The target is a VOC domain-containing protein, possibly a single domain of it: MPNPFHLAVQVRDIEEARGFYGKLLGCAEGRSSDSWVDFDLYGHQFVCHLNPDLGSASDNLHRNAVDGHGVPVPHFGVVLDMPAWEALVDRLTRAGVRFEIEPYIRFRGEPGEQATMFFLDPSGNALEFKAFRDIEGQLFAT

The starting design is a 74-residue minibinder: DLREYGRYILYPIDPRFLVYIYYNEELTRKERKALQKVGRKVGRKLLKENPEGDVIGELTFRGKTYKIRVEREQ

A model of the two together, with the target as the first chain:
């Protein structure tokens, strides 16, 4: 059993975080208080801490160029299998989420098949969900 | 196309539904909370009229029209 990752981010509203992470992304809620809530993000511990001043007028997100895209930094997310990744794309698209980097698949149908997408939560936190045809063989490939 | 708005507020409502309010202007925290309060009322009305959810409607707040969606969670 691999050791789970732990991540905490700031959100502008706890009920909104429950809507986004708990319902839209389908992450089971764990413990909470008035000022934080945690979720089971695909087996990892993910905590949202309330900062009510977040996102009030301007949000600055640093971006680096990667493969011809402006990649927001910091970002976080999970590597999914292809069916789970595609299902999430469908839900986000139906929800009207604007992608920072539109979902795309490289090397479709080939051994190196991989996919990614970038989007923001309502508080401006950047997420990336990746997929590989063969996660075990591809995740740390050189 | 709802993605043209670029920004949204979302929150759960009883028991298995999610409400989205779409906008494309900057809102203060106070304005966002007020819009959410109006949106909760309109969202419950939309759900009553559309018990299965998955409906898009409109709401008016301070002279502006916003798109609102009620969706059944998984």
């Amino acid at each position: 059993m691999p050791n789970p990752f732990h991540l905490a981010v700031q959100v502008r509203d706890i009920e909104e975080a429950r809507g986004f992470y708990g319902k839209l992304l389908g992450c089971a809620e764990g413990r909470s208080s008035d000022s934080w809530v945690d979720f089971d993000l695909y087996g990892h511990q993910f905590v949202c801490h309330l900062n009510p001043d977040l996102g009030s007028a301007s949000d600055n997100l640093h971006r680096n160029a990667v493969d011809g895209h402006g990649v927001p930094v910091p970002h976080f997310g999970v590597v999914l299998d292809m069916p789970a990744w595609e299902a999430l794309v469908d839900r986000l698209t139906r929800a009207g989420v604007r992608f920072e980097i539109e979902p795309y698949i490289r090397f479709r149908g080939e051994p190196g098949e991989q996919a990614t997408m970038f989007f923001l939560d309502p508080s401006g936190n950047a997420l990336e969900f990746k997929a590989f045809r063969d996660i075990e063989g591809q995740l740390f490939a050189t | 196309d709802l993605r043209e708005y670029g920004r949204y507020i979302l929150y759960p409502i009883d028991p298995r539904f999610l409400v989205y309010i779409y906008y494309n202007e900057e809102l203060t925290r106070k304005e966002r909370k007020a819009l959410q309060k109006v949106g909760r009322k309109v969202g419950r009305k939309l759900l009553k009229e559309n018990p299965e959810g998955d409906v898009i409607g409109e709401l008016t707040f301070r002279g502006k029209t916003y798109k609102i969606r009620v969706e059944r969670e998984q």

Every structure and binding outcome described here is computed rather than measured.

Trial 1 applies p.Thr28Gln + p.Gln36His to the starting design, the initial reference. Neither binder residue, loop Thr28 or helical Gln36, touches the target consistently. Predicted binding is greatly reduced. The variant cannot be placed reliably on the target, a result the contacts do not explain.

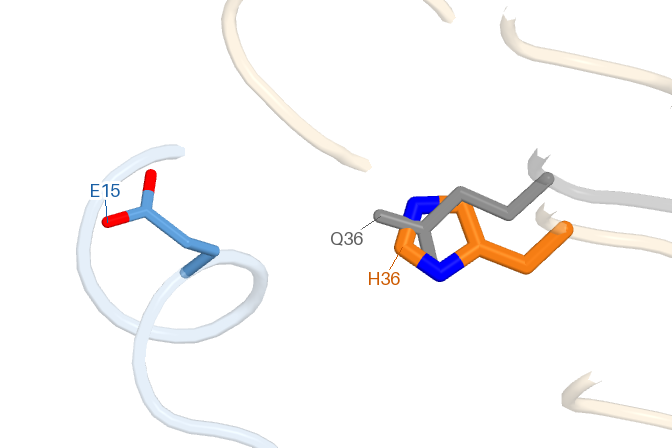
The change p.Gln36His near target Glu15, with the old side chain in gray, the new one in orange and target residues in blue. In every panel, a dashed line is a polar contact in that particular model; the text counts only contacts that most of the models share.

Trial 2, p.Arg29Tyr, replaces a residue of the binder's helix that rests against target Pro52. Predicted binding is essentially unchanged, and the reference stands. Tyr29 meets the same proline, suggesting that an aromatic ring can serve here as well as the aliphatic stem of arginine.

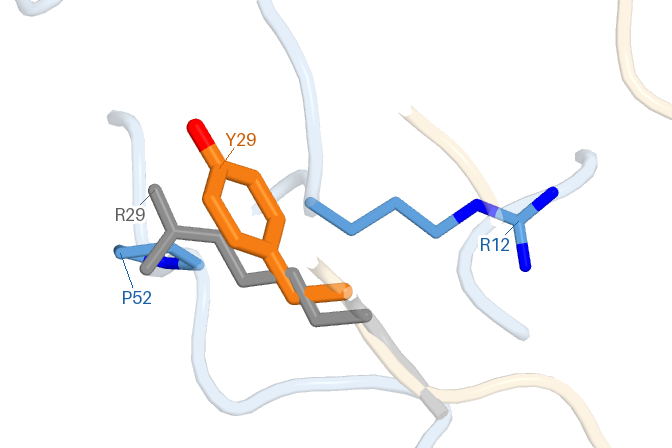
The change p.Arg29Tyr with target Arg12 and Pro52.

Trial 3 makes p.Ile13Asn in the binder's first strand, where Ile13 has no persistent target contact. The variant comes out far behind in the prediction, without a dependable binding mode. Since no steady contact is removed, the effect may be indirect, through how the strand sits in this particular sequence.

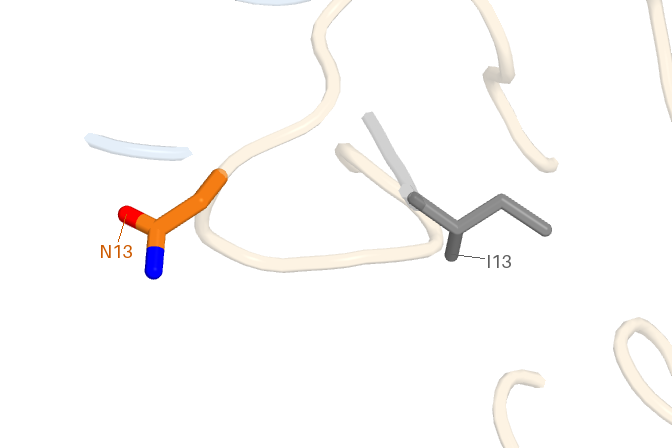
The change p.Ile13Asn, overlaid on the reference pose.

Trial 4 combines p.Ile9Gln + p.Phe17Met + p.Arg69Gln, all in the binder's strands. Ile9 grazes target Arg12 and Glu16, Phe17 has no regular partner, and Arg69 hydrogen-bonds to the backbone of target Arg94. Computed binding goes down sharply, and the binder's placement becomes uncertain. Losing that bond or disturbing hydrophobic packing in the sheet could each contribute.

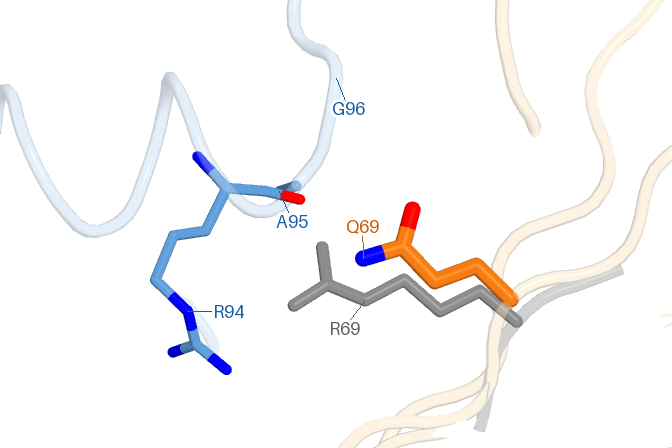
The change p.Arg69Gln on the reference pose, with target Arg94, Ala95 and Gly96.

Trial 5 is p.Tyr8Glu + p.Arg32Lys + p.Glu71Lys. Binder Tyr8 makes a backbone hydrogen bond to target Arg12 and lies against target Pro122. Binder Arg32 touches the same arginine despite their like charges, and binder Glu71 brushes target Arg94. This is a much poorer predicted binder, with no well-defined complex. Putting a carboxylate where a ring covers proline is one plausible cost, though the changes are not separated.

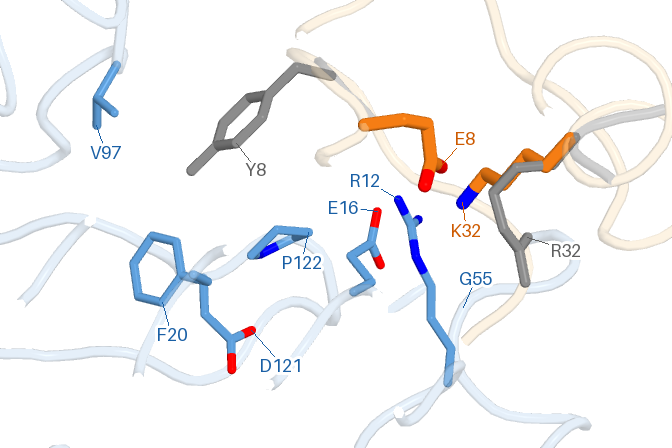
The changes p.Tyr8Glu + p.Arg32Lys on the reference pose, near target Arg12, Glu16 and Pro122.

Trial 6 introduces p.Leu2Val + p.Tyr23Lys + p.Arg29Val. Binder Leu2 and Tyr23 lightly touch target Gly96 and Arg12, respectively, while binder Arg29 leans on target Pro52. The set is computed to be strongly unfavorable and yields no trustworthy pose. Lysine may be repelled by the target arginine, and valine generally suits a helix poorly.

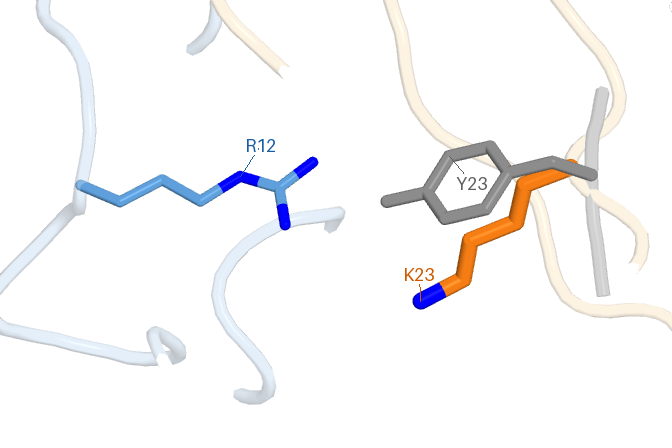
The change p.Tyr23Lys on the reference pose, with target Arg12.

Trial 7, p.Ile9Val + p.Arg40Asn, alters two marginal contacts: binder Ile9 with target Arg12 and Glu16, and binder Arg40 with target Glu15. Computed binding goes down steeply, leaving the orientation unresolved. Such faint contacts hardly account for this, although the loss of positive charge near an acidic stretch of the target may matter.

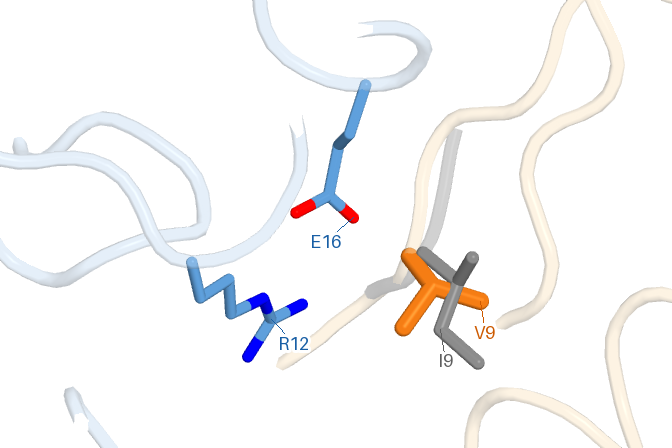
The change p.Ile9Val on the reference pose, with target Arg12 and Glu16.

Trial 8 makes p.Pro12Val in the first strand, where the proline lies against Glu15, Gly19 and Lys23 of a target helix. Predicted binding is improved, and this variant becomes the reference. Val12 only skims target Gly19 and Lys23, but binder Tyr22 now touches target Gly96 and binder Tyr23 hydrogen-bonds to target Arg12. Valine favors strands and has the backbone NH that proline lacks, so the benefit probably comes from a better-seated sheet.

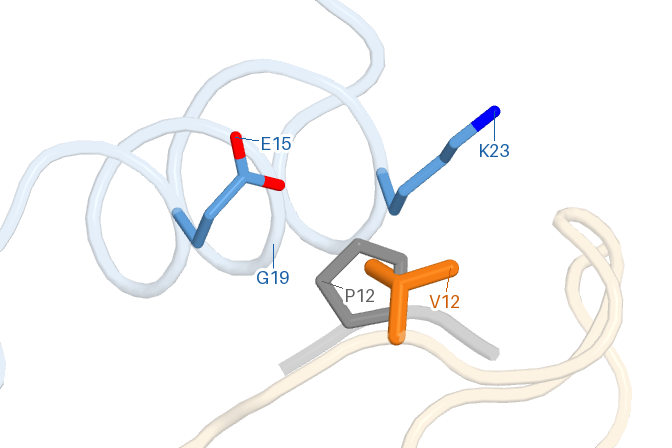
The change p.Pro12Val with target Glu15, Gly19 and Lys23.

Trial 9 tests p.Leu10Tyr + p.Glu26Lys + p.Arg29Ile. Binder Leu10 forms a backbone hydrogen bond to target Glu16 and fits against target Gly19 and Phe20. Binder Glu26 lies near the similarly charged target Asp59, and binder Arg29 meets target Pro52. The variant falls far behind in the prediction and has no reliable placement. Any relief of charge repulsion is apparently outweighed, perhaps by the bulk of tyrosine against the target helix.

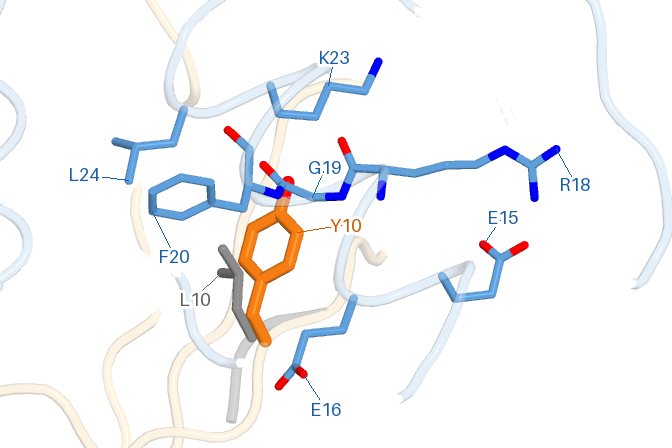
The change p.Leu10Tyr on the reference pose, near target Glu16, Gly19 and Phe20.

Trial 10 pairs p.Tyr8Arg + p.Glu73Asp. Besides its backbone bond to target Arg12, binder Tyr8 now contacts target Phe20, Val97 and Pro122, while binder Glu73 forms a salt bridge with target Lys23. Predicted binding is much reduced, and no convincing complex emerges. Arginine likely suits that nonpolar patch poorly, and the shorter aspartate may struggle to reach the lysine.

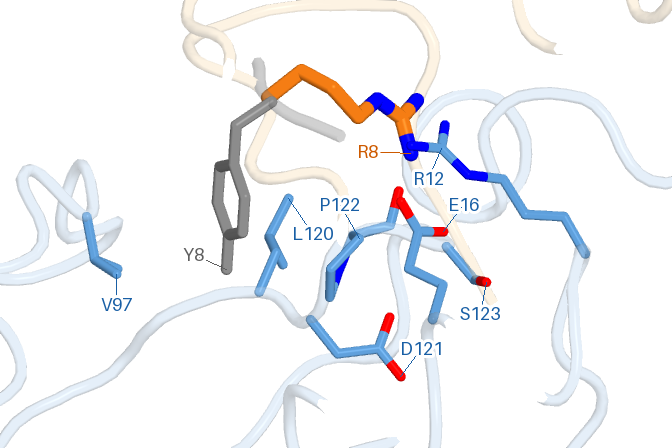
The change p.Tyr8Arg on the reference pose, near target Arg12, Val97 and Pro122.

Trial 11 takes p.Leu10Tyr alone, replacing the leucine that engages target Glu16, Gly19 and Phe20. The change is computed to be highly unfavorable. By itself it is enough to leave the pose in doubt, possibly because the strand runs too close to the target helix to accommodate a rigid ring at this position.

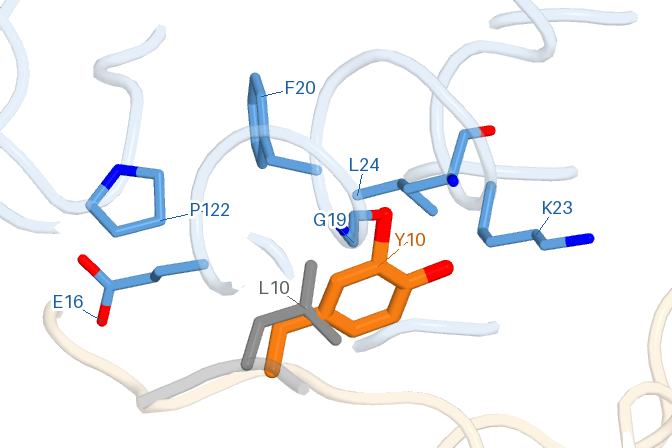
The change p.Leu10Tyr among target Glu16, Gly19, Phe20 and Pro122.

Trial 12, p.Tyr22Asn + p.Arg69Met, replaces binder residues that hydrogen-bond to the target backbone at Ala95 and Arg94, respectively. The result is a far poorer predicted binder with no settled position. Asparagine is probably too short to make the tyrosine's bond, and the methionine side chain cannot donate one, so the hold on this end of the target helix may be lost.

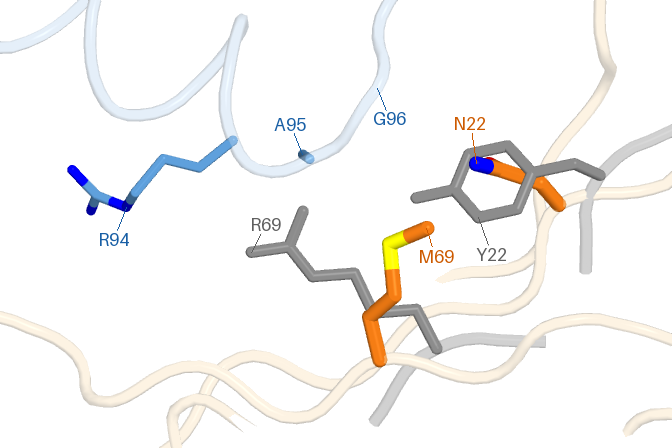
The changes p.Tyr22Asn + p.Arg69Met with target Arg94, Ala95 and Gly96.

Trial 13 combines p.Tyr20Ile + p.Arg69Tyr + p.Glu73Val. Binder Tyr20, in the second strand, rests on target Ala95; binder Arg69 lies along target Arg94 and bonds to its backbone; binder Glu73 pairs with target Lys23. The variant comes out ahead in the prediction, and all three changes enter the reference. Ile20 and Val73 keep the packing of their predecessors, though the salt bridge goes, and Tyr69 just grazes target Arg94 and Ala95.

Elsewhere, binder Asp54 gains a salt bridge with target Arg94, binder Tyr8 bonds to the backbone of target Leu120, and binder Leu10 reaches target Pro122, while binder Arg3 and Tyr8 lose packing around target Val97. The gain may reflect this redistribution and cannot be assigned to one change.

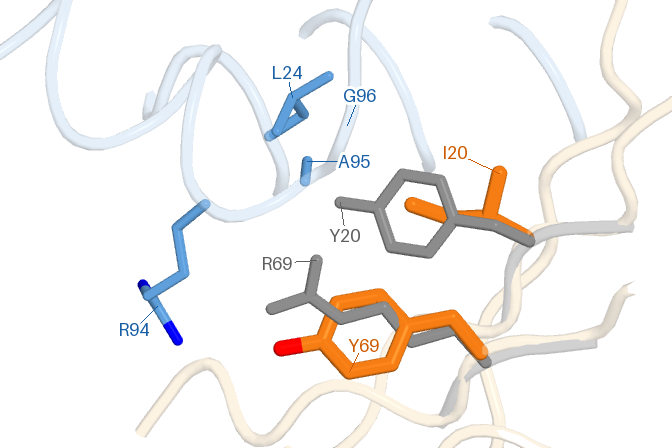
The changes p.Tyr20Ile + p.Arg69Tyr with target Leu24, Arg94, Ala95 and Gly96.

Trial 14 is p.Ile13Asn + p.Ile20Tyr. Binder Ile13 still lacks a steady partner, and binder Ile20 touches target Ala95. Computed binding goes up greatly, making this the reference. The pose shifts: Asn13 hydrogen-bonds to target Glu15 and Lys23 and lies against target Arg18 and Gly19, while the restored Tyr20 spans target Leu24 and Ala95. Binder Tyr8 gives up target Arg12, Phe20 and Leu120, and binder Tyr11 now holds the backbone bond to target Glu16, as though the strand has slid by one residue.

An amide that both donates and accepts hydrogen bonds suits this charged helix face. Yet Asn13 and Tyr20 are also present together in trial 3, so their benefit appears to depend on one or more of binder Val12, Tyr69 and Val73.

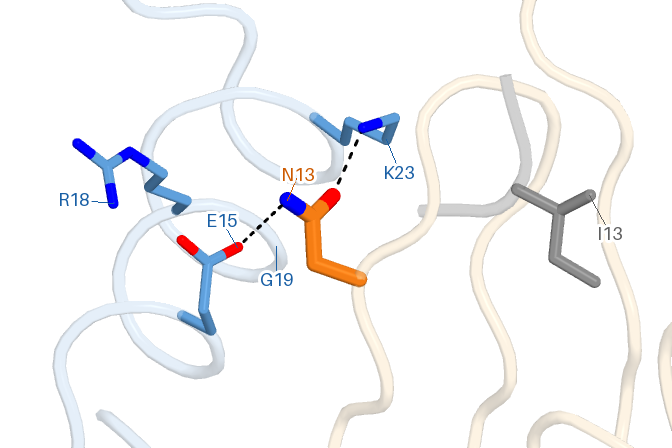
The change p.Ile13Asn with target Glu15, Arg18, Gly19 and Lys23, the previous binder overlaid on the new pose.

Trial 15 introduces p.Arg3Trp + p.Glu71Lys. Binder Arg3 stretches along the target loop from Gly96 to Arg98, with a backbone hydrogen bond to the latter and a salt bridge to target Glu102. Binder Glu71 pairs with target Arg91. Predicted binding is sharply reduced. The binder sits differently, and neither new residue keeps a stable contact, consistent with the two charge pairs helping to orient it.

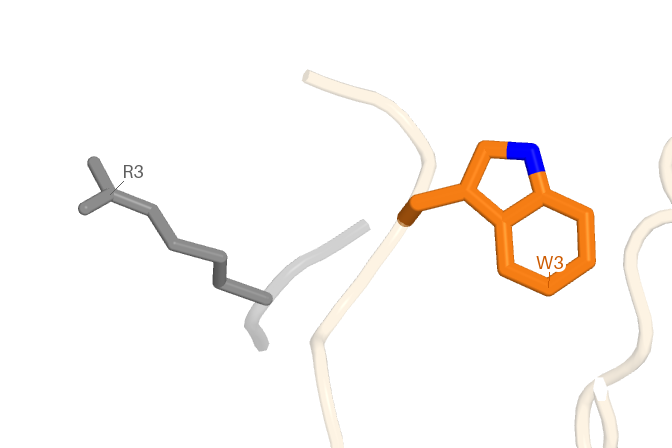
The change p.Arg3Trp, with the reference binder overlaid on the variant's pose.

Trial 16, p.Tyr8Thr, shortens a first-strand residue that now rests against target Ser56. The variant comes out far behind in the prediction, with no clear docking arrangement. That modest contact seems too little to explain the loss, so the ring may also support the binder's own structure.

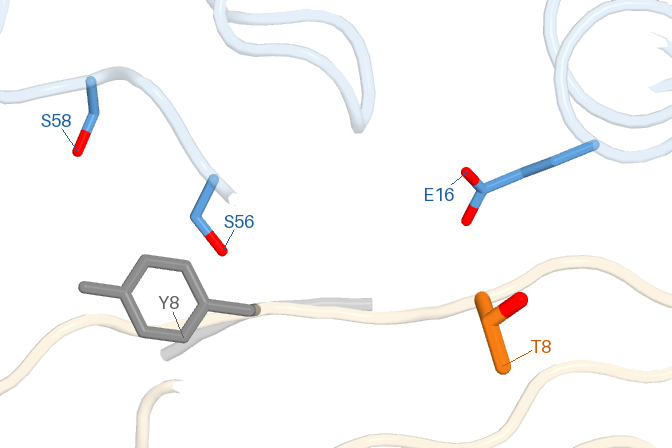
The change p.Tyr8Thr on the reference pose, with target Glu16, Ser56 and Ser58.

Trial 17 makes p.Tyr11Trp + p.Tyr22Ala + p.Glu26Asp. Binder Tyr11, backbone-bonded to target Glu16, nestles against that residue and target Phe20, Leu24 and Pro122. Binder Tyr22 bonds to the backbone of target Ala95, and binder Glu26 to target Ser56. Together the changes are computed to be very unfavorable, and the complex is poorly defined. Tryptophan may overfill the hydrophobic patch, alanine lacks the bonding hydroxyl, and aspartate may fall short of the serine.

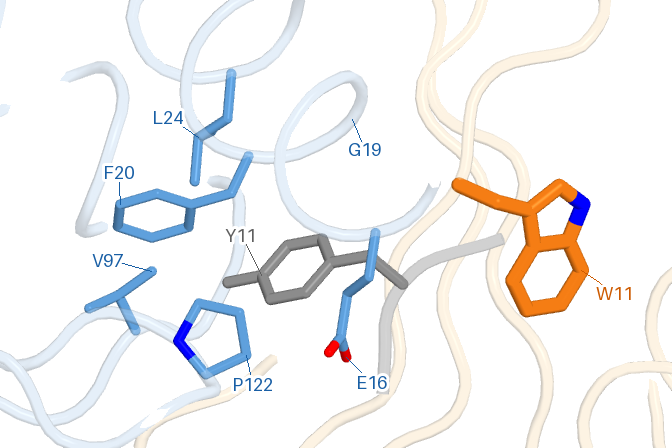
The change p.Tyr11Trp on the reference pose, near target Glu16, Phe20, Leu24 and Pro122.

Trial 18, p.Gly6Lys, adds a side chain to a binder loop residue that makes a backbone hydrogen bond to target Arg98. Computed binding goes down heavily, with no dependable pose. The loop may need a conformation that glycine adopts most easily, or may lack room for lysine.

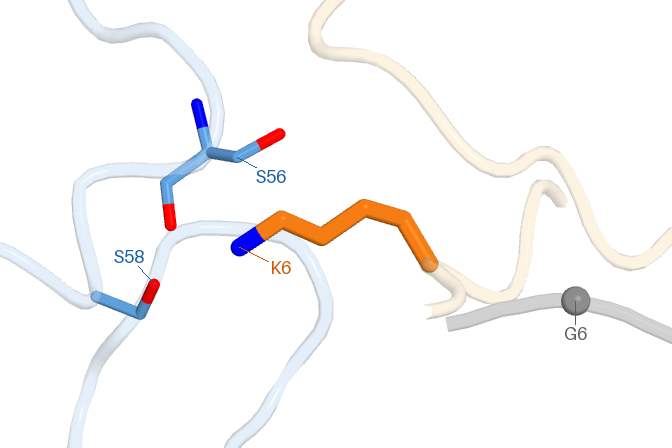
The change p.Gly6Lys on the reference pose, with target Ser56 and Ser58.

Trial 19 places p.Ile9Thr + p.Leu10Lys in the first strand, where Ile9 contacts target Val97 and Leu10 now only brushes target Arg12 and Glu16. The variant is a much poorer predicted binder whose placement is uncertain. Threonine offers the valine less nonpolar surface, and lysine may be repelled by the arginine, but their effects cannot be told apart.

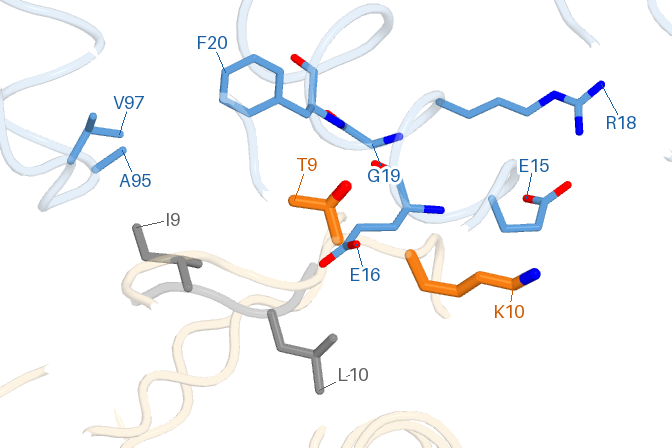
The changes p.Ile9Thr + p.Leu10Lys on the reference pose, near target Glu16, Phe20 and Val97.

The best design overall is that of trial 14, a far better predicted binder than the start, carrying p.Pro12Val + p.Ile13Asn + p.Arg69Tyr + p.Glu73Val: DLREYGRYILYVNDPRFLVYIYYNEELTRKERKALQKVGRKVGRKLLKENPEGDVIGELTFRGKTYKIYVERVQ

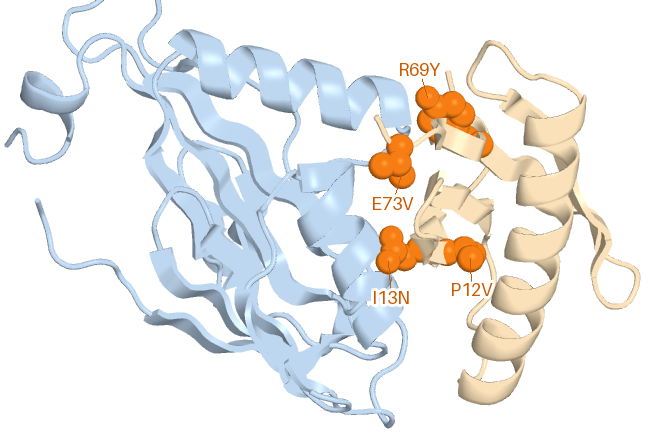
The final complex, with the target in pale blue, the binder in pale orange and side chains that differ from the start as orange spheres.

The predictions favor a binder strand laid along the target helix from Glu15 to Leu24, secured by backbone hydrogen bonds from binder Tyr11 and Asp14. On that strand they favor valine over proline at position 12 and, given the other retained changes, asparagine at 13 to bridge target Glu15 and Lys23. Hydrophobic and aromatic binder residues Ile9, Tyr11 and Tyr20 cover target Phe20, Leu24, Ala95, Val97 and Pro122. Around them, binder Tyr22 bonds to the target backbone, and binder Arg3 and Glu71 complement target Glu102 and Arg91, although these three are only ever changed in combination. Binder position 29 accepts arginine or tyrosine in the starting design.

The predictions also favor keeping binder Gly6, Tyr8 and Leu10, where lysine, threonine and tyrosine, respectively, are each enough to lower computed binding greatly. They disfavor combinations that put charges at binder positions 8 or 10, shorten Tyr22, or remove the salt bridges at positions 3 and 71. These preferences depend on context, since the same side chain can fare very differently when the surrounding sequence and the modelled pose change.